The target is a DUF2795 domain-containing protein from Microbacterium: MANDPVTRIELYYAIENAFTSPPTDAAALIAAAREHHARPEIIDVLGNLPEGEQFRRLRDVWEHFPDMPTGAVDTLKPTAEGQN

The starting binder is an antibody Fv, numbered sequentially along each chain: VH: QVQLVQSGAEVKKPGASVKVSCKASGYISTQGIVSWVRQAPGQGIEWMGWILVSNGYTNYAQKVQGRVTMTTDRSTSTAYMDLRSLRSDDTAVYYCARNVKEKREGSSKPYWKPVWGQGTTVTVSS VL: DVVMTQSPLSLPVTLGQPASISCRSSQSLVDFIGDTLLNWFQQRPGQSPRRLIYKASDRASGVPDRFSGSGSGTDFTLKISRVEAEDVGFYYCMQSYFSSRTFGGGTKVEIK

The two are predicted to dock like this:
Amino acid sequence: MANDPVTRIELYYAIENAFTSPPTDAAALIAAAREHHARPEIIDVLGNLPEGEQFRRLRDVWEHFPDMPTGAVDTLKPTAEGQN
Amino acid sequence: QVQLVQSGAEVKKPGASVKVSCKASGYISTQGIVSWVRQAPGQGIEWMGWILVSNGYTNYAQKVQGRVTMTTDRSTSTAYMDLRSLRSDDTAVYYCARNVKEKREGSSKPYWKPVWGQGTTVTVSS
Amino acid sequence: DVVMTQSPLSLPVTLGQPASISCRSSQSLVDFIGDTLLNWFQQRPGQSPRRLIYKASDRASGVPDRFSGSGSGTDFTLKISRVEAEDVGFYYCMQSYFSSRTFGGGTKVEIK
Repeated sequence: MANDPVTRIELYYAIENAFTSPPTDAAALIAAAREHHARPEIIDVLGNLPEGEQFRRLRDVWEHFPDMPTGAVDTLKPTAEGQN
Repeated sequence: QVQLVQSGAEVKKPGASVKVSCKASGYISTQGIVSWVRQAPGQGIEWMGWILVSNGYTNYAQKVQGRVTMTTDRSTSTAYMDLRSLRSDDTAVYYCARNVKEKREGSSKPYWKPVWGQGTTVTVSS
Repeated sequence: DVVMTQSPLSLPVTLGQPASISCRSSQSLVDFIGDTLLNWFQQRPGQSPRRLIYKASDRASGVPDRFSGSGSGTDFTLKISRVEAEDVGFYYCMQSYFSSRTFGGGTKVEIK
């Protein structure tokens, strides 16, 4: 568990609350992840984001992590409409 | 410009092991994975697994699970794939690959280009 | 295990004419934010593979606009609008939705 790679679904649940009033930034993402009690590996991943960049959507965050796997099991599957 | 340079061709007997290296010749991120695939003569591409550079976590294809070990050495920017208990059907060209960040003019968004090694031919014959 | 099925296995084409390659996955490749994690690779004879298309329809840098990808869910198509001699080789789809990647069996494109 602690050594498992960070997945896109896990990151989503850790930072989703930072997108209630977009745009957001790396500091707000880290704050949301800490409020979620996210494991240190998630904090480390978010620490690689550029401090000055603003993010409008979750997918803008994942553009920085092309190798991040979607999830292991029970992955949520949104409709083709996507999330904004 | 990043290149992935792999170790040279190997000829092995059944039951032996082979360790293929994959060295980056430029800046590489400590984030991301190194993927390994192989291609037997006249066959398609088969995924073998990947290793997460940051912590060494591995995900192996079921067909090679138990016979493969992937590792990295950050000090030399080199990834390794060690395949044990070789069989004649392990004869293939082995490739490493990873995403490399590229600058994109006029955009703040990163662009990631997959870069492939040149391939390492491993021949397993008695 | 996600199965990726390509058709046809061999595709003889006439220069200047369109070509179309099909790929089907045994499971949807659409992730929870709506991205379709399907890739197309080209492998010219004697060369390492190169990515043509990612996210089902996004052209990789340096790939000519005669290559296009389409599809969603489980059914995908790679099209070459006007085949050129340099397009000879093998084409593979690959899913990157699951941590365990899976390639299609490949399609050989050749000039008839």

Every structure and outcome described here is a prediction, not an experimental measurement.

In trial 1, H:G32F/H:Y57W/L:D35S/L:Y97I is predicted to strongly disfavor binding (H: and L: mark the binder's heavy and light chains; unprefixed residues are the target's). In the starting design, our baseline, H:Y57 rests against D4 and P5, L:D35 forms a salt bridge with R59, and L:Y97 lies on T70. The variant cannot be placed reliably, so the damage cannot be traced to any one mutation.

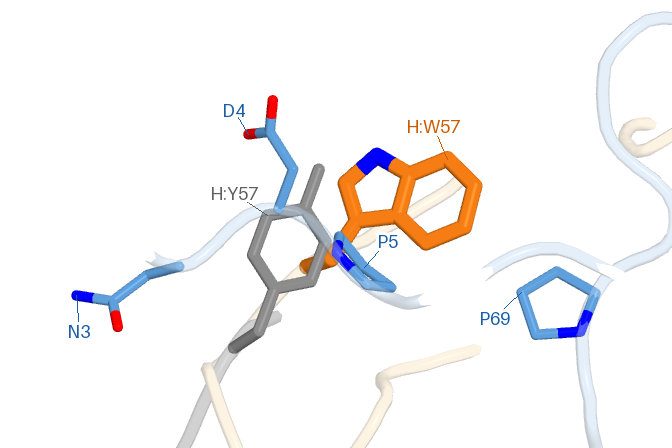
H:Y57W near N3, D4, P5 and P69, with the old side chain gray, the new one orange and target residues blue. Here and below, any dashes link polar atoms that lie close in one sampled model; the discussion ignores those that don't recur across predictions.

With H:Y57I/L:F32S/L:G34A/L:S99E in trial 2, the complex is predicted to form far less readily. L:F32 normally nestles among R8, I9, Y12, W62, L76 and P78, a largely nonpolar surface that serine could hardly cover. That is a plausible cause, though four mutations and no dependable structure leave it unproven.

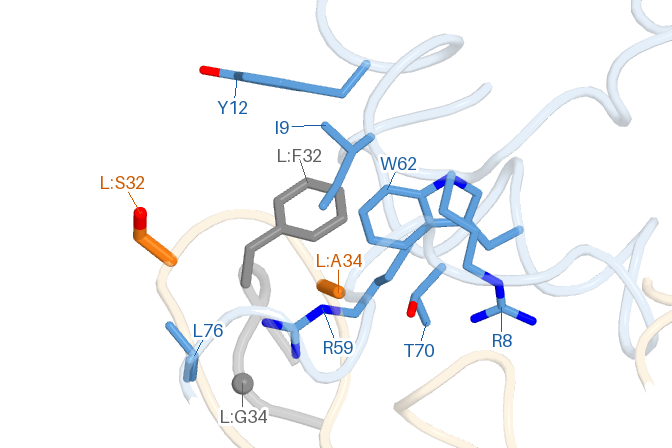
L:F32S and L:G34A with R8, I9, Y12, R59 and W62.

Once H:L52D/H:Y57D/L:I33V/L:L37V is introduced in trial 3, the binder is expected to bind more loosely. L:V33 preserves the isoleucine's contacts with R59 and W62, but the aspartates give up the packing around P5, and the binder shifts. Carboxylates probably make poor neighbors for a proline ring and the acidic D4.

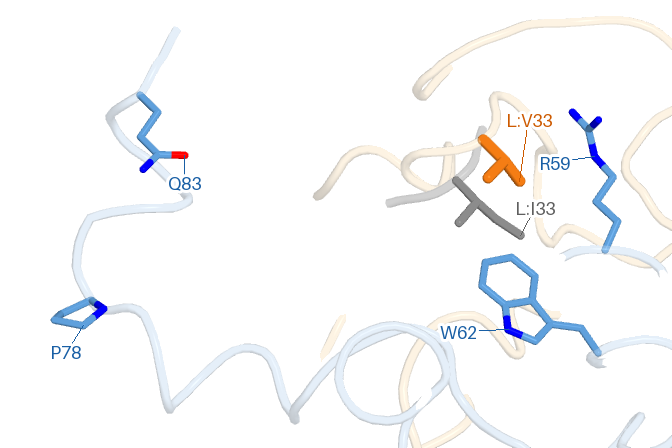
L:I33V with R59, W62, P78 and Q83.

Should the binder carry H:Q31S/L:S28D/L:F32Y/L:K55Y, as in trial 4, its predicted affinity falls steeply. The mutations shorten the side chain touching N48, add a hydroxyl to the closely surrounded L:F32 ring, and remove the lysine paired with E63. Any of these could hurt, and no trustworthy complex emerges to distinguish them.

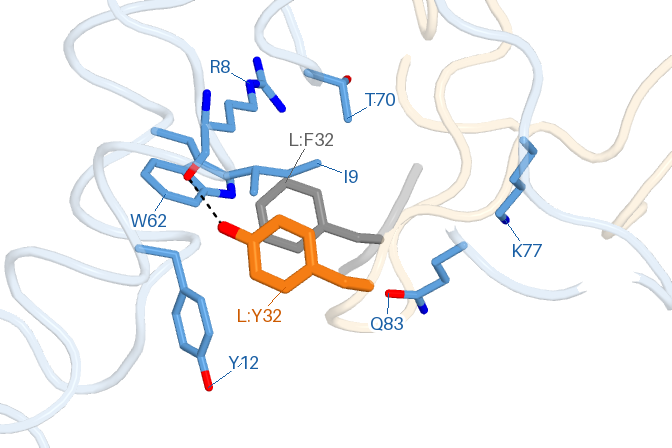
L:F32Y with R8, I9, Y12, W62 and T70.

The H:G32L variant of trial 5 is predicted to bind more tightly than the baseline, and replaces it. Glycine at this CDR-H1 position only grazes D67, whereas leucine packs against P66, as H:N99 now does too. Covering the proline ring with an aliphatic side chain apparently outweighs some lost packing at N48, Y12 and T70.

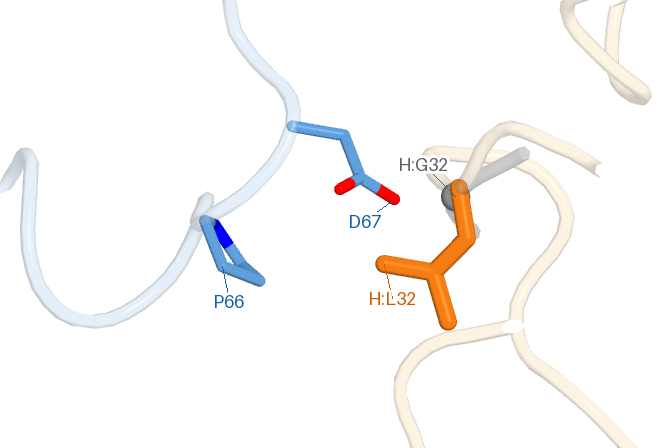
H:G32L beside P66 and D67.

In trial 6, H:L32H/H:I33T strongly disfavors binding in the prediction. Histidine loses the packing on P66 and merely brushes D67. Threonine keeps the backbone hydrogen bond to D67 and adds further hydrogen bonding there, while the binder shifts. The extra polar contact seems a poor trade for this loop's nonpolar bulk.

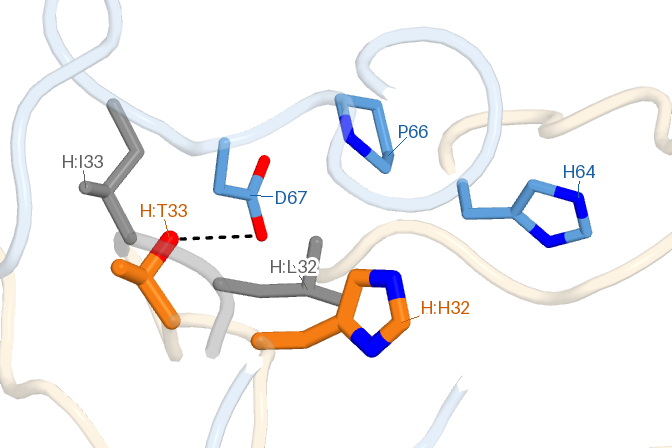
H:L32H/H:I33T with H64, P66 and D67.

Upon H:L52K in trial 7, the modelled complex forms less readily. The CDR-H2 leucine sits on P5, but lysine only skims D4 and finds no salt bridge. The binder moves, and H:N55 loses its hydrogen bond to the N3 backbone. Here, the likely cost is exchanging hydrophobic contact for an unpaired charge.

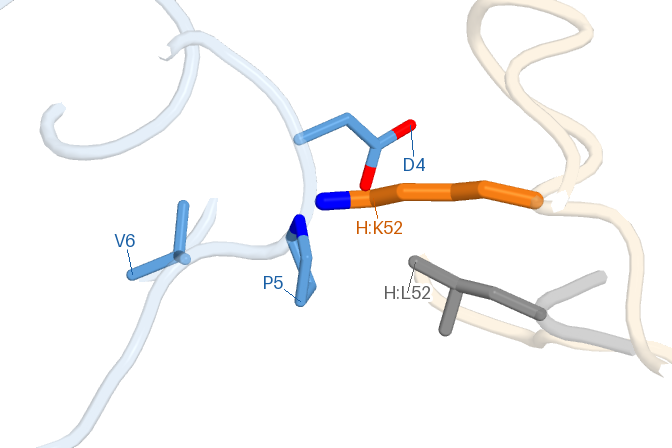
H:L52K near D4, P5 and V6.

Once H:N55W/L:S96T is introduced in trial 8, the binder is predicted to bind more tightly, and both mutations enter the baseline. Where asparagine reaches the N3 backbone, tryptophan lies across the helical residues P40, E41 and D44 and hydrogen-bonds to D44. The binder repositions, bringing H:Q31 to D44 and easing H:L52 off P5. Since L:T96 makes no persistent contact, the broad indole with its donor NH is the likelier contributor, though it is not tested alone.

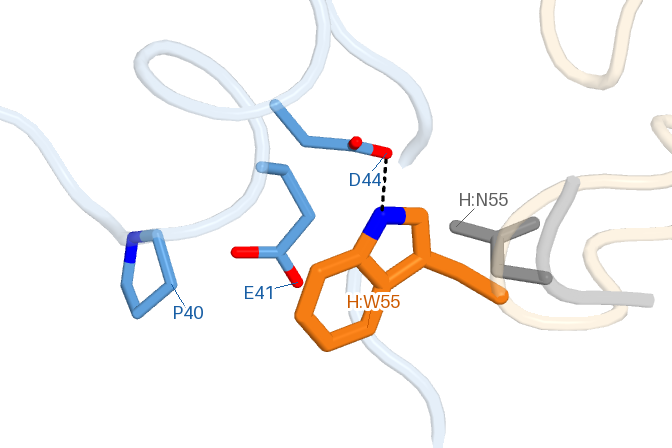
H:N55W with P40, E41 and D44, the old binder superposed on the new pose.

Should the binder carry H:L52K/L:I33T, as in trial 9, its computed affinity falls. This time the lysine forms a salt bridge with E41. The CDR-L1 threonine keeps the backbone bond to R59 and the contact with W62, but swaps packing on R59 for hydrogen bonding. These reasonable-looking contacts do not readily explain the decline.

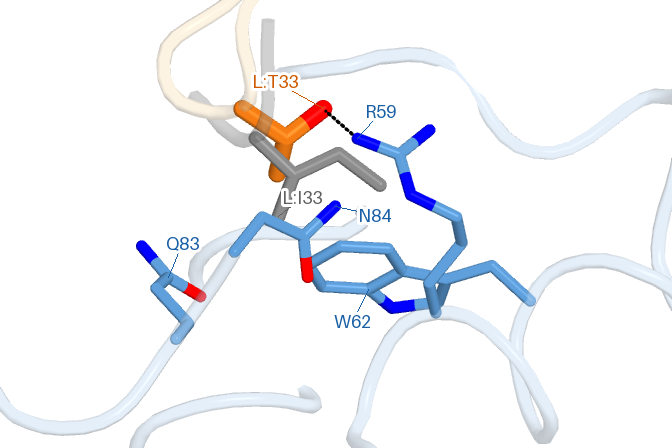
L:I33T with R59, W62, Q83 and N84.

The H:N99V/L:F98I variant of trial 10 is predicted to bind less tightly than the baseline. H:N99, in CDR-H3, touches P66 and hydrogen-bonds to D67; valine has no side-chain donor and maintains neither contact. L:I98 only skirts P69, and the binder shifts, weakening its hold on D44. Losing the asparagine is the more obvious suspect.

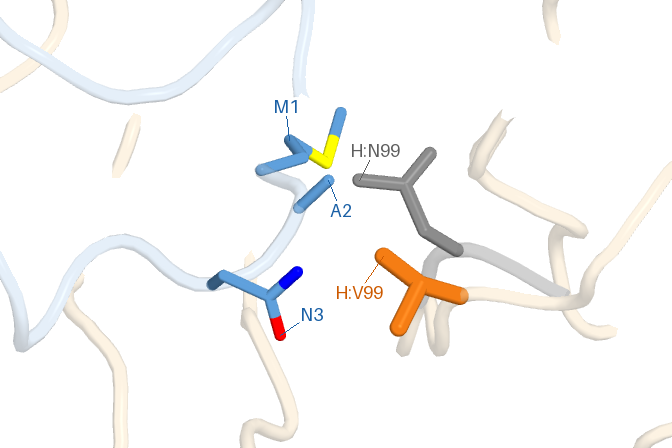
H:N99V with M1, A2 and N3, the old binder superposed on the new pose.

In trial 11, H:N99T/H:P110S/L:I33V/L:Y97F is computed to disfavor binding heavily. Threonine, although polar, also fails to replace H:N99, and H:S110 trades proline's packing on E63 and H64 for a backbone hydrogen bond to H64. L:V33 and L:F97 stay on W62 and T70, respectively. As the binder shifts, H:L32 leaves P66, and new light-chain salt bridges apparently cannot compensate.

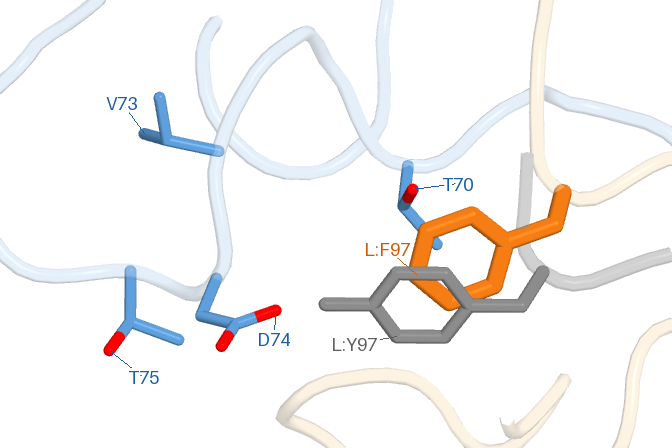
L:Y97F with T70, V73, D74 and T75.

Upon L:S99A in trial 12, the complex is predicted to form about as readily as before. Alanine turns a glancing CDR-L3 contact with P69 into proper packing, but a methyl group presumably buries too little surface to matter. The baseline keeps its serine.

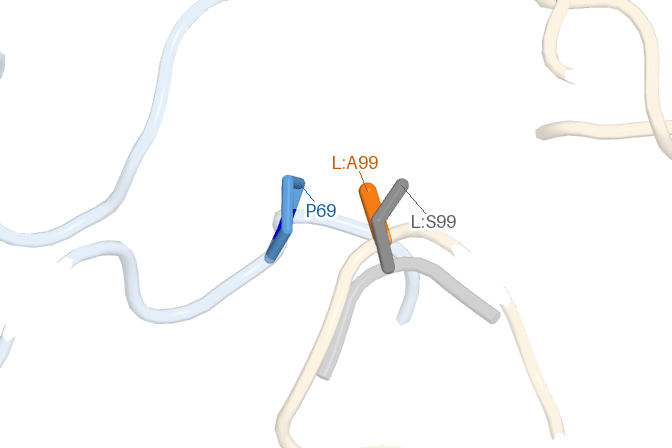
L:S99A beside P69.

Once H:L32I/L:Y97W is introduced in trial 13, the binder is expected to hold the target more loosely. Isoleucine still meets P66, and tryptophan still lies on T70, adding a backbone hydrogen bond. However, the binder shifts, so that H:Q31 loses contacts with D44 and N48 and H:W55 leaves P40. The altered shapes may fit locally at the expense of more distant contacts.

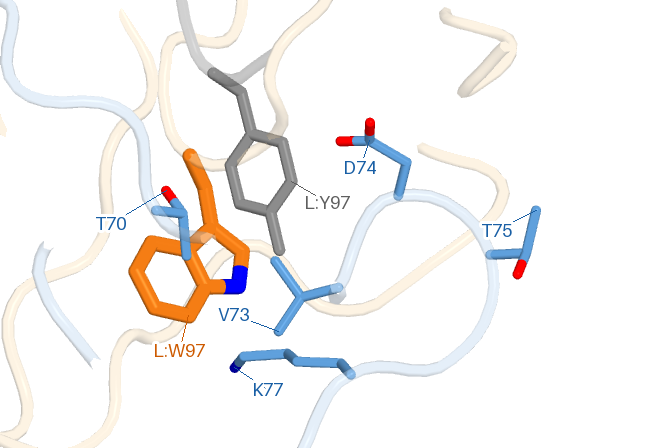
L:Y97W with T70, V73, D74, T75 and K77.

Should the binder carry H:Q31W/H:K109G, as in trial 14, its predicted affinity drops. Tryptophan spreads over P5, V6, V45, F65, D67 and M68, but gives up glutamine's hydrogen bond to D44 and its contact with N48. Glycine removes the CDR-H3 salt bridges to D60 and E63. This pair alone cannot tell us which loss matters.

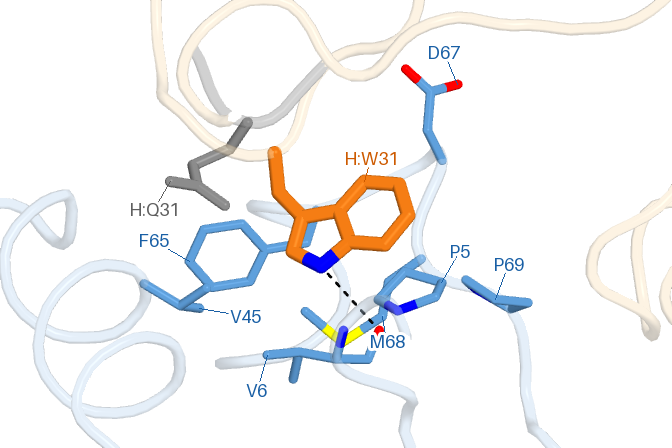
H:Q31W among P5, V6, V45, F65, D67 and M68.

The H:K109G variant of trial 15 is predicted to bind about as tightly as the baseline, which stays unchanged. The salt bridges to D60 and E63 disappear, but so does a close approach to the positive R57, and the effects may cancel. This points to H:Q31W as the liability in trial 14, despite its extensive packing.

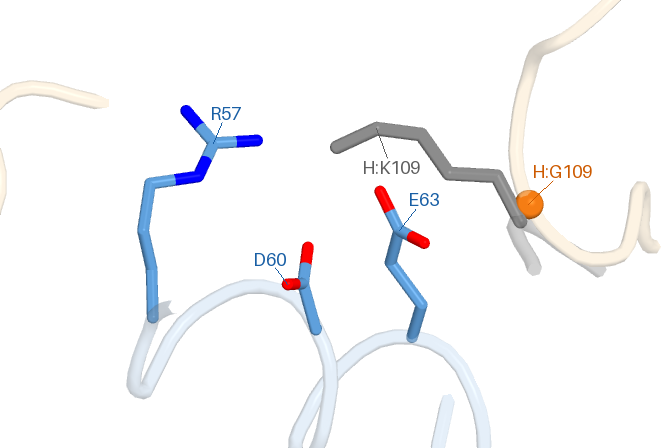
H:K109G with R57, D60 and E63.

In trial 16, H:Q31N/H:P114L/L:I33T/L:S99A is predicted to favor binding, and all four mutations are carried forward. H:N31 retains only the N48 contact, H:L114 has no lasting contact with the target, and L:A99 touches it lightly. L:T33 loses the backbone bond to R59, instead packing against L58 and W62 and hydrogen-bonding to W62. Nearby, L:D31 bonds to T70, L:D35 pairs with R8, and L:L37 leans on R8. A better-seated CDR-L1 may explain the gain, but given trial 9, the threonine alone cannot take the credit.

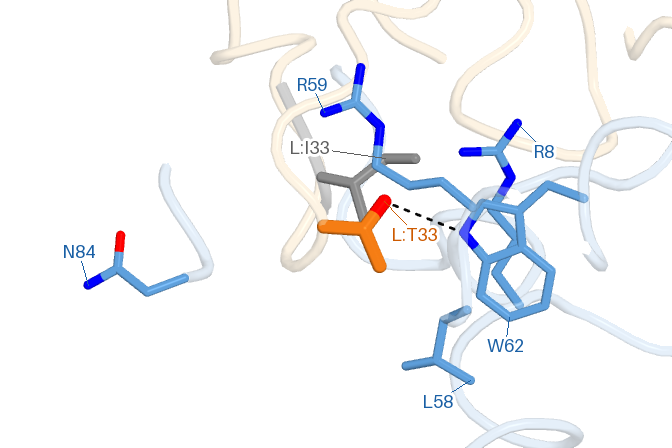
L:I33T with R8, L58, R59 and W62.

With H:W112L/L:S100P in trial 17, the complex is predicted to form far less readily. H:W112 hydrogen-bonds to the E63 backbone while covering H64 and P66, and leucine has neither that donor nor that breadth. L:S100 scarcely meets V73, though proline could distort CDR-L3. The variant has no reliable placement, so both explanations remain open.

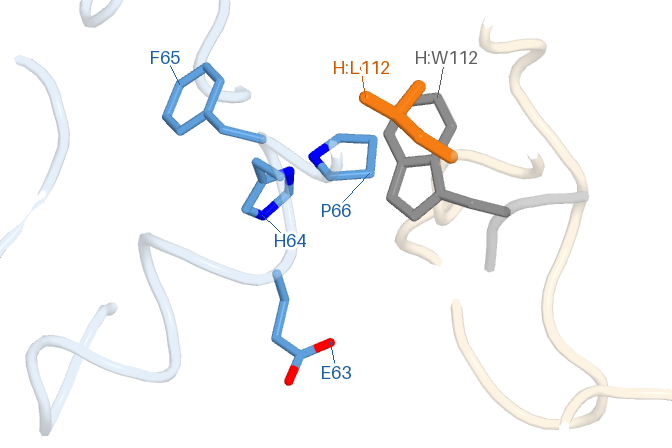
H:W112L with E63, H64, F65 and P66, the variant superposed on the earlier design's pose.

Once H:I28V/H:L52K/H:K109G/L:V30L is introduced in trial 18, the binder is predicted to bind more tightly, and this becomes the baseline. By now H:L52 has no steady contact to sacrifice, and lysine gains a salt bridge with E41. H:K109 is likewise already disengaged, and glycine just grazes E63, while H:V28 and L:L30 make no consistent contact. Elsewhere, H:L32 gains packing on D67 and L:F98 on G71, and L:K55 loses its bridge to E63. The E41 pairing is an appealing explanation, but it also appears in trial 9, so any benefit seems to depend on the surrounding sequence.

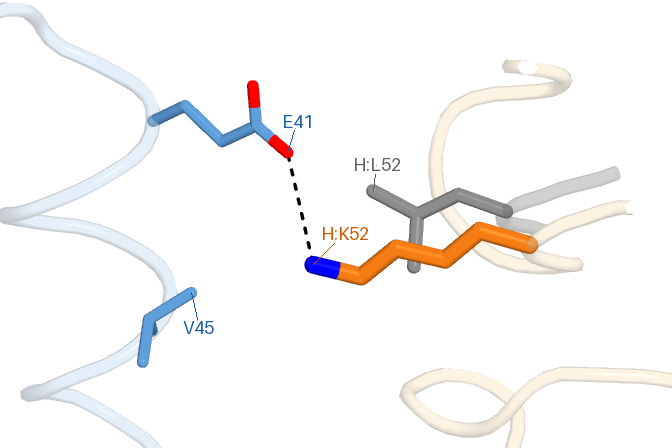
H:L52K with E41 and V45.

The trial 18 design is the best overall, with a confidently modelled interface and far better predicted binding than the start. It carries H:I28V/H:Q31N/H:G32L/H:L52K/H:N55W/H:K109G/H:P114L and L:V30L/L:I33T/L:S96T/L:S99A.

Its sequence is: VH: QVQLVQSGAEVKKPGASVKVSCKASGYVSTNLIVSWVRQAPGQGIEWMGWIKVSWGYTNYAQKVQGRVTMTTDRSTSTAYMDLRSLRSDDTAVYYCARNVKEKREGSSGPYWKLVWGQGTTVTVSS VL: DVVMTQSPLSLPVTLGQPASISCRSSQSLLDFTGDTLLNWFQQRPGQSPRRLIYKASDRASGVPDRFSGSGSGTDFTLKISRVEAEDVGFYYCMQTYFASRTFGGGTKVEIK

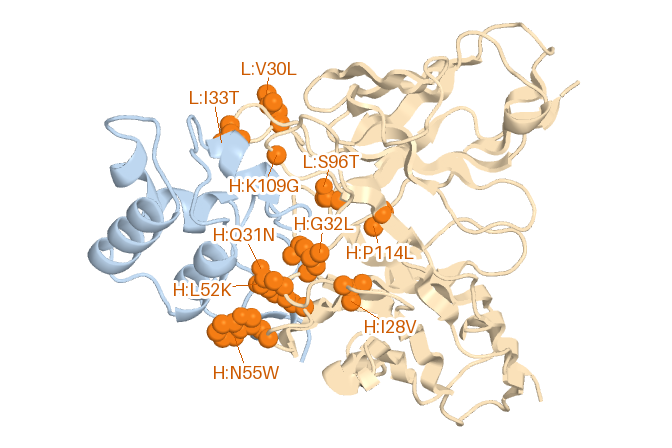
The whole final complex, with the target pale blue, the binder pale orange and side chains that differ from the start as orange spheres.

The predictions favor a binder that grips the target from E63 to D67. Leucine at H:32 covers P66, the only gain isolated by a single mutation. H:I33 and H:N99 hydrogen-bond to D67, while H:P110 and H:W112 lay their rings against H64. On the P40 to D44 helix, the favored combination is a large aromatic donor at H:55 and, once the leucine at H:52 has left P5, a lysine there facing E41. On the light chain, it is phenylalanine at L:32 against R8, I9 and Y12, aspartates at L:31 and L:35 for the basic R8 and R59, a beta-branched residue at L:33 on W62, and aromatics at L:97 and L:98 along T70 to D74.

The predictions argue against replacing H:L32, H:N99, H:W112 or L:F32, against aspartates at H:52 and H:57, and against tryptophan at H:31, although this evidence comes from combined mutations. They also give little reason to chase salt bridges or extra packing for their own sake: a new contact seems to help only when the rest of the interface stays well seated.